Designing an antibody Fv against a phosphatase-like domain

A helix glutamate, lying where acidic side chains meet a hydrophobic patch, marks this site on the beta-lactamase hydrolase-like protein phosphatase-like domain-containing protein from Alcaligenaceae.

Target: MIETSFTQLNEDYAVAPQMSPDEVRTAAKQGFKSLLINRPDGEGGPAQPTSQEMIELAESLGMTAVYLPIISGGPTEADVEEFAIVIETLPKPVLAYCRSGNRSATTYALAVARES

Starting Fv: VH: EVQLVQSGAEVKKPGSSVKVSCKASGGSKQFSQVSWVRQAPGQGLEWMGGIYLGSDKTNYAQKFQGRVTITADESTSTAYMELSSLRSEDTAVYYCARRNYGGRPSYEISWGQGTLVTVSS VL: NFMLTQPHSVSESPGKTVTISCTRSSGNITKSAIYWYQQRPGSAPTTVIYRNPDRLSGVPDRFSGSIDSSSNSASLTISGLKTEDEADYYCQSRKGKRRRWVFGGGTKLTVL

That glutamate is target E82. Numbering runs sequentially along each chain, without an antibody scheme. Every structure and outcome here comes from calculation rather than measurement. Each candidate edits the working design, the best so far, and is compared with it.

What follows from light-chain K31S/A33Y, where the lysine rests against target R114 and the alanine grazes target A78 and E81?

Prediction: The calculation favors the pair, and both edits enter the working design. The serine meets target E77, while the tyrosine lies against target A78, D79 and E82 and hydrogen-bonds to D79. Filling space and removing a like-charge pairing may both help.

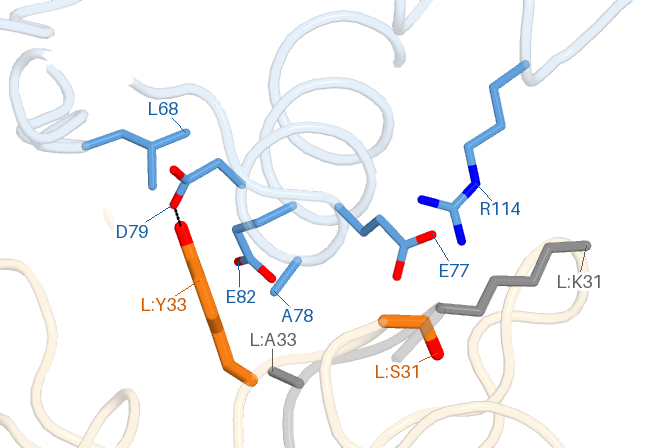
Light-chain K31S/A33Y, with old side chains gray, new ones orange, and target residues including E77, D79 and R114 blue. Dashes in these pictures mark polar contacts in a single prediction; a bond that most other predictions lack is treated as absent in the text.

Heavy-chain Y101 touches target V66 and V86 and hydrogen-bonds to E82, while light-chain Y50, in the framework, has no lasting contact. How does heavy-chain Y101F fare with light-chain Y50F?

Prediction: The result is essentially unchanged, and the working design stands. Phenylalanine keeps both valine contacts but loses target E82, suggesting that the ring matters more than its hydroxyl.

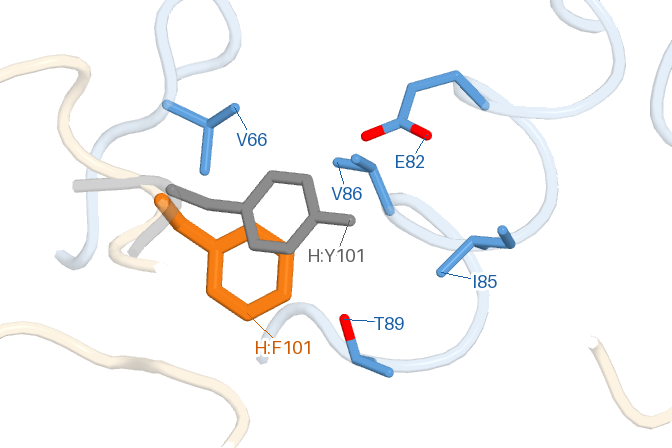
Heavy-chain Y101F with target V66, E82 and V86.

What about light-chain Y33K/R51Y, replacing the tyrosine at target D79 and a CDR-L2 arginine that hydrogen-bonds to the backbone of target P69?

Prediction: This is a large predicted loss. The lysine forms a salt bridge with target D79, but the new tyrosine finds no stable partner, and hydrogen bonds to target E77 and E82 disappear elsewhere. Complementary charge apparently cannot make up for what the pair removes.

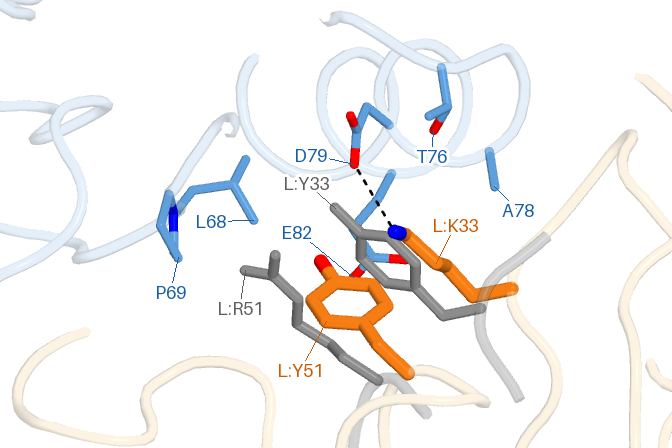
Light-chain Y33K/R51Y with target P69, D79 and E82.

Light-chain S31 touches target E77, and light-chain R99 contacts target I85 and forms salt bridges with E88 and E115. What does S31F/R99S do?

Prediction: The calculation disfavors it. Contacts with target E77 and I85 persist, but the salt bridges vanish. Their loss is the likelier cause, although neither edit is tested alone.

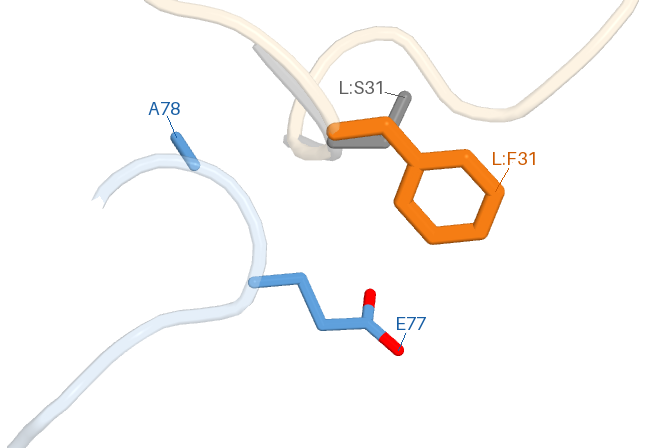
Light-chain S31F with target E77 and A78.

How does heavy-chain Y101V fare, replacing the CDR-H3 tyrosine that reaches target V66, E82 and V86?

Prediction: It brings a predicted loss. Valine only skims target T64, T89 and L90, and heavy-chain F31 loses contact with the latter two. Though hydrophobic, valine seems too short to fill the ring's place and hold the pose.

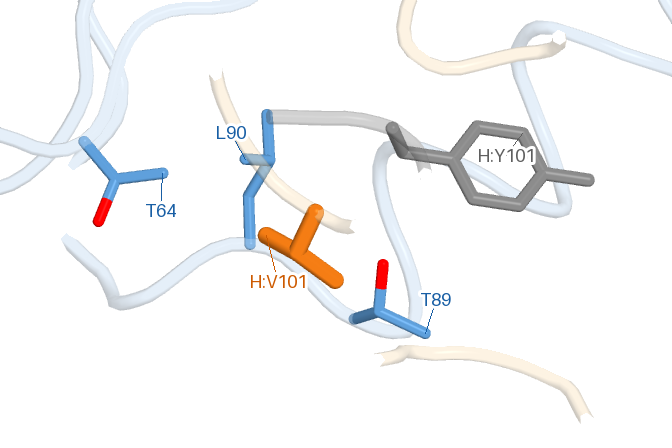
Heavy-chain Y101V with target T64, T89 and L90, the old binder overlaid on the new pose.

Heavy-chain G54, in CDR-H2, has no consistent partner, and light-chain K95, in CDR-L3, brushes target E81. What comes of heavy-chain G54V with light-chain K95D?

Prediction: A predicted gain carries both edits into the working design. The valine settles against target P91, plausibly adding hydrophobic burial. The aspartate hardly reaches target E81, so the contacts leave its contribution unexplained.

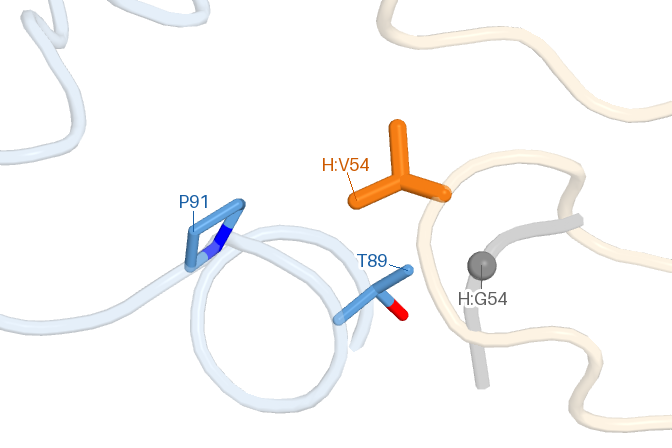
Heavy-chain G54V with target T89 and P91.

Light-chain S32, in CDR-L1, hydrogen-bonds to target E81. What happens with S32R?

Prediction: The candidate is disfavored by the calculation. Arginine forms a salt bridge with target E81, but hydrogen bonds from light-chain S31 to target E77 and from the light-chain G96 backbone to target E81 are lost. Its bulk probably disturbs these neighbors.

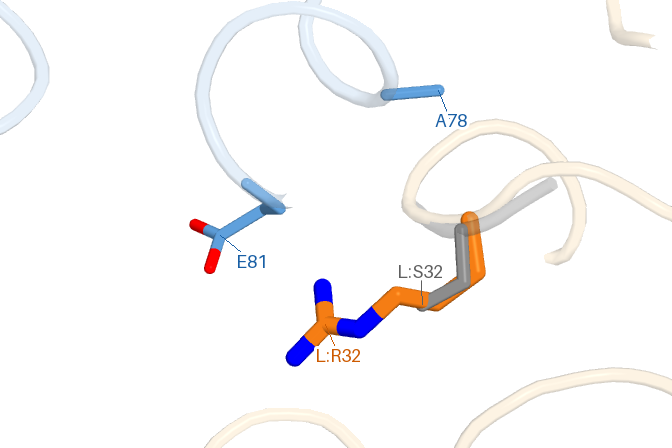
Light-chain S32R with target A78 and E81.

Where does light-chain Y33N/D95K lead, given that the tyrosine covers target A78, D79 and E82 and the aspartate grazes target E81?

Prediction: The calculation strongly disfavors it. Asparagine scarcely reaches target A78 and E82 and loses D79, while the restored lysine makes no lasting contact. Both candidates that remove this tyrosine fall sharply, which points to the ring, though each carries a second edit.

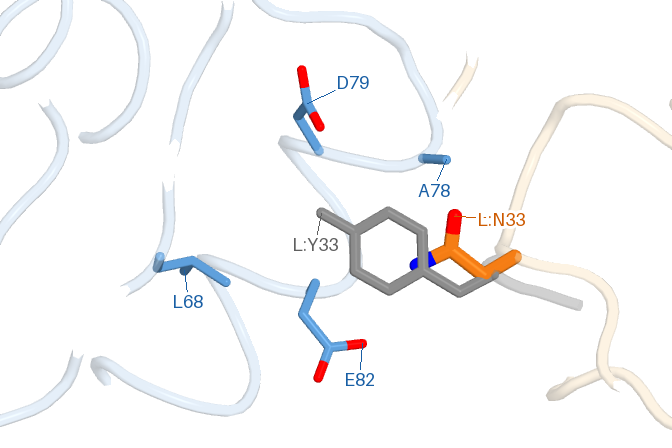
Light-chain Y33N with target A78, D79 and E82.

Heavy-chain S28, in CDR-H1, brushes target E59, while heavy-chain Y101 engages target V66, E82 and V86. What is the effect of S28K/Y101V?

Prediction: The outcome is a predicted loss. Lysine gains a salt bridge to target E59, but valine makes only glancing contacts, and heavy-chain F31 leaves target T64, V66 and T89. As with heavy-chain Y101V alone, the missing ring probably unsettles the hydrophobic contacts.

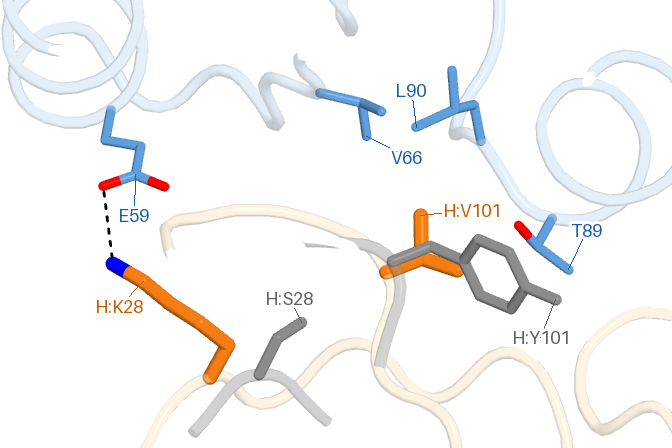
Heavy-chain S28K/Y101V with target E59, V66, T89 and L90, the old binder overlaid on the new pose.

Heavy-chain Y107, in CDR-H3, lies against target L68 and E82. How does Y107L compare?

Prediction: It is favored by the calculation and joins the working design. Leucine keeps both contacts. Elsewhere, heavy-chain V54 reaches target T64, heavy-chain Y101 presses against target E82, and light-chain R94 gains a salt bridge to target E81. The smaller side chain may let its neighbors seat more closely.

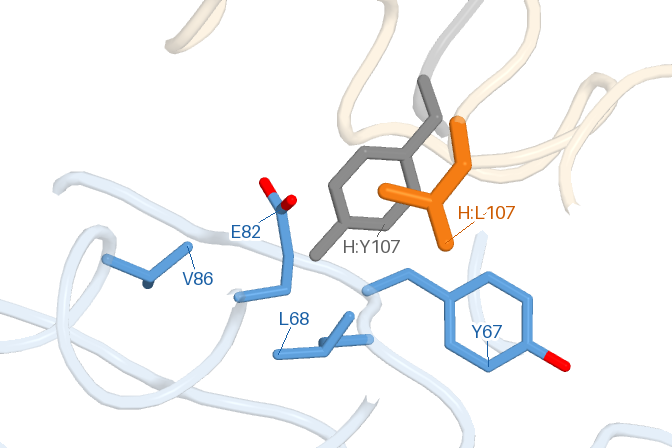
Heavy-chain Y107L with target L68 and E82.

Heavy-chain S55 touches target T89, and the light-chain G96 backbone hydrogen-bonds to target E81. What follows from heavy-chain S55D with light-chain G96S?

Prediction: Together they give a predicted loss. The aspartate nearly loses target T89, and the new serine touches target E81 without the backbone bond. Added negative charge may suit this acidic surface poorly, or the loop may need glycine's flexibility.

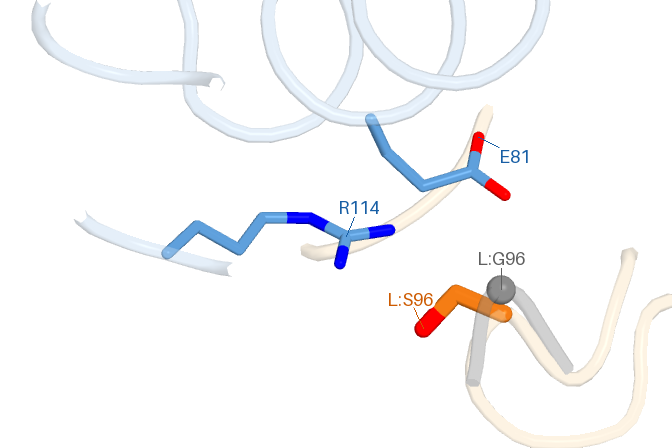
Light-chain G96S with target E81 and R114.

Heavy-chain G102 skims target I55 and Y67, while light-chain T30 hydrogen-bonds to target E77 and, backbone to backbone, to A78. What about heavy-chain G102L with light-chain T30G?

Prediction: This pair is disfavored by the calculation. Leucine adds no firm contact, and glycine gives up the threonine's hydrogen bonds. A looser CDR-L1 is a plausible cause.

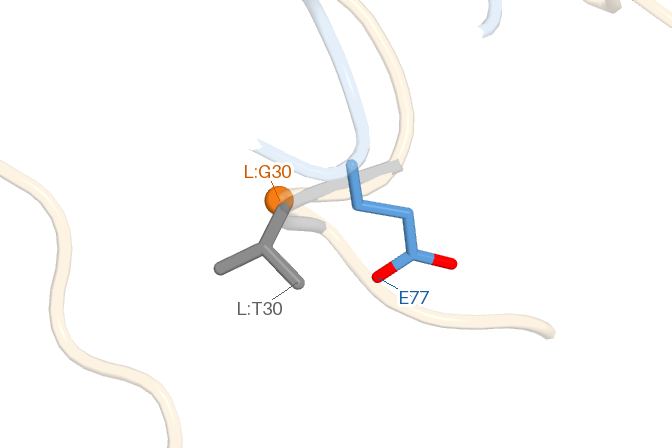
Light-chain T30G with target E77.

Light-chain R94, in CDR-L3, forms salt bridges with target E81 and E82 and leans on I85. What does R94G do?

Prediction: The calculation sees little difference, so the working design keeps its arginine. Glycine retains only a faint touch on target E81. The contacts do not explain why this costs so little.

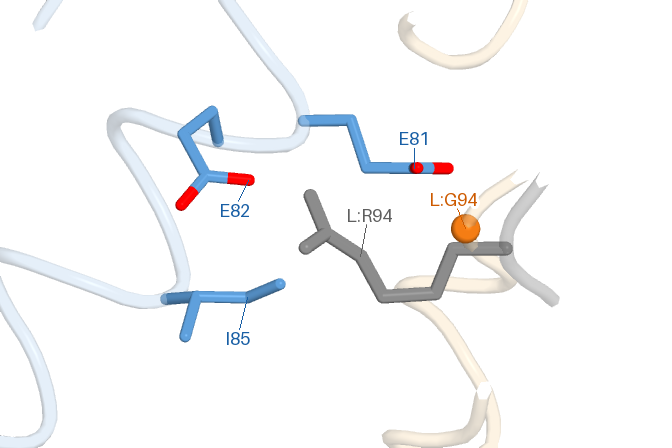
Light-chain R94G with target E81, E82 and I85.

What if light-chain R94L replaces that same arginine, alongside heavy-chain G103K at a glycine that grazes target S51, Q52, I55 and Y67?

Prediction: A predicted loss results. Leucine rests on target E81 and I85, lysine finds no stable partner, and heavy-chain R104 gains a salt bridge to target D41. Since the light-chain arginine can be removed at little cost, a rearranged CDR-H3 or leucine's shape is the likelier cause.

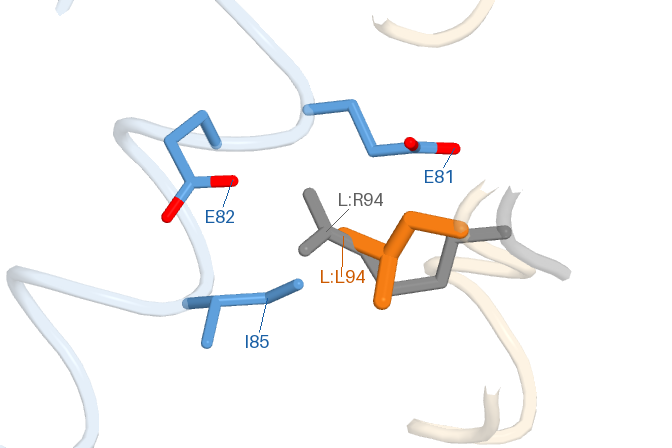
Light-chain R94L with target E81, E82 and I85.

Heavy-chain F31, in CDR-H1, spans target T64, V66, T89 and L90. How does F31V fare?

Prediction: The calculation disfavors the edit. Valine keeps target V66 and T89 but loses T64 and L90, suggesting that this patch needs a broader side chain.

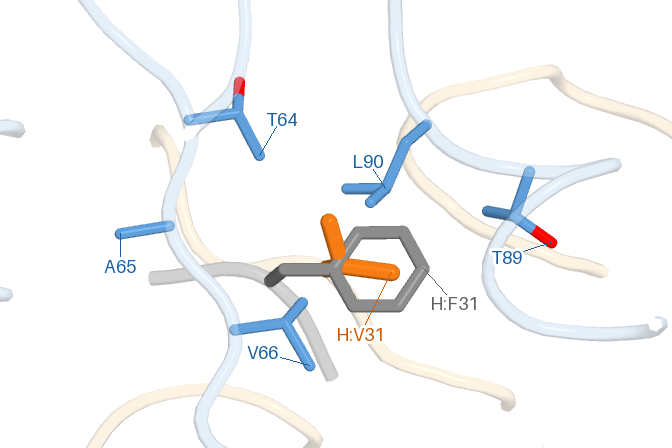
Heavy-chain F31V with target T64, V66, T89 and L90.

What comes of heavy-chain Y101F/L107P, where the tyrosine engages target V66, Y67, E82 and V86 and the leucine touches target L68 and E82?

Prediction: It is a predicted loss. Phenylalanine loses target E82 but keeps the valines and the backbone bond to Y67, while proline falls out of contact. Because heavy-chain Y101F is tolerated in an earlier pair, suspicion falls on proline, which also constrains the backbone.

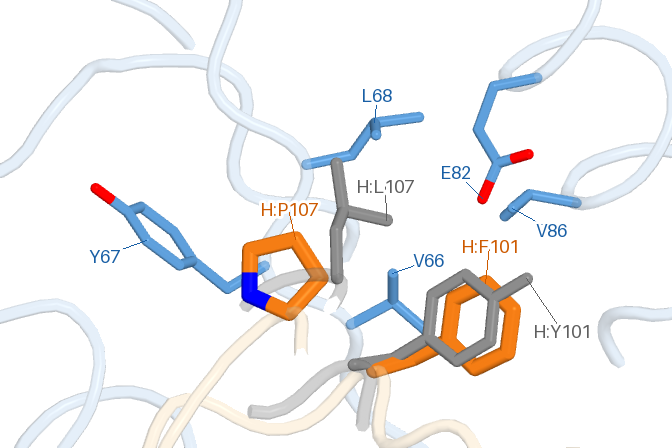
Heavy-chain Y101F/L107P with target V66, Y67, L68, E82 and V86.

The best design overall combines heavy-chain G54V/Y107L with light-chain K31S/A33Y/K95D. It shows a large predicted gain over the start, and its interface is modelled with confidence.

Final Fv: VH: EVQLVQSGAEVKKPGSSVKVSCKASGGSKQFSQVSWVRQAPGQGLEWMGGIYLVSDKTNYAQKFQGRVTITADESTSTAYMELSSLRSEDTAVYYCARRNYGGRPSLEISWGQGTLVTVSS VL: NFMLTQPHSVSESPGKTVTISCTRSSGNITSSYIYWYQQRPGSAPTTVIYRNPDRLSGVPDRFSGSIDSSSNSASLTISGLKTEDEADYYCQSRDGKRRRWVFGGGTKLTVL

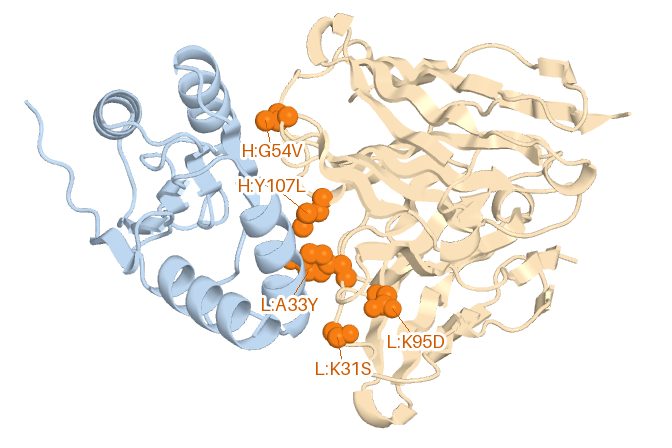
The final complex, with the target pale blue, the binder pale orange, and side chains that differ from the start as orange spheres.

Over the target's hydrophobic patch, around V66, V86 and L90, the predictions favor aromatic rings at heavy-chain positions 31 and 101. They prefer leucine to tyrosine at heavy-chain 107, beside target L68. Heavy-chain V54, against target P91, is favored as part of a pair.

Along the acidic helix, they favor designs with light-chain Y33 at target D79, a small hydrogen-bonding residue at light-chain 32, and light-chain R99 bridging to target E88 and E115. They also lean toward keeping light-chain T30 and G96 for their hydrogen bonds. Apart from position 32, this light-chain evidence comes from paired edits.

The predictions discourage shrinking the rings at heavy-chain 31 and 101, crowding light-chain 32 and, probably, placing proline at heavy-chain 107. A salt bridge alone is a poor guide here: close fit and intact neighboring hydrogen bonds appear to count for more.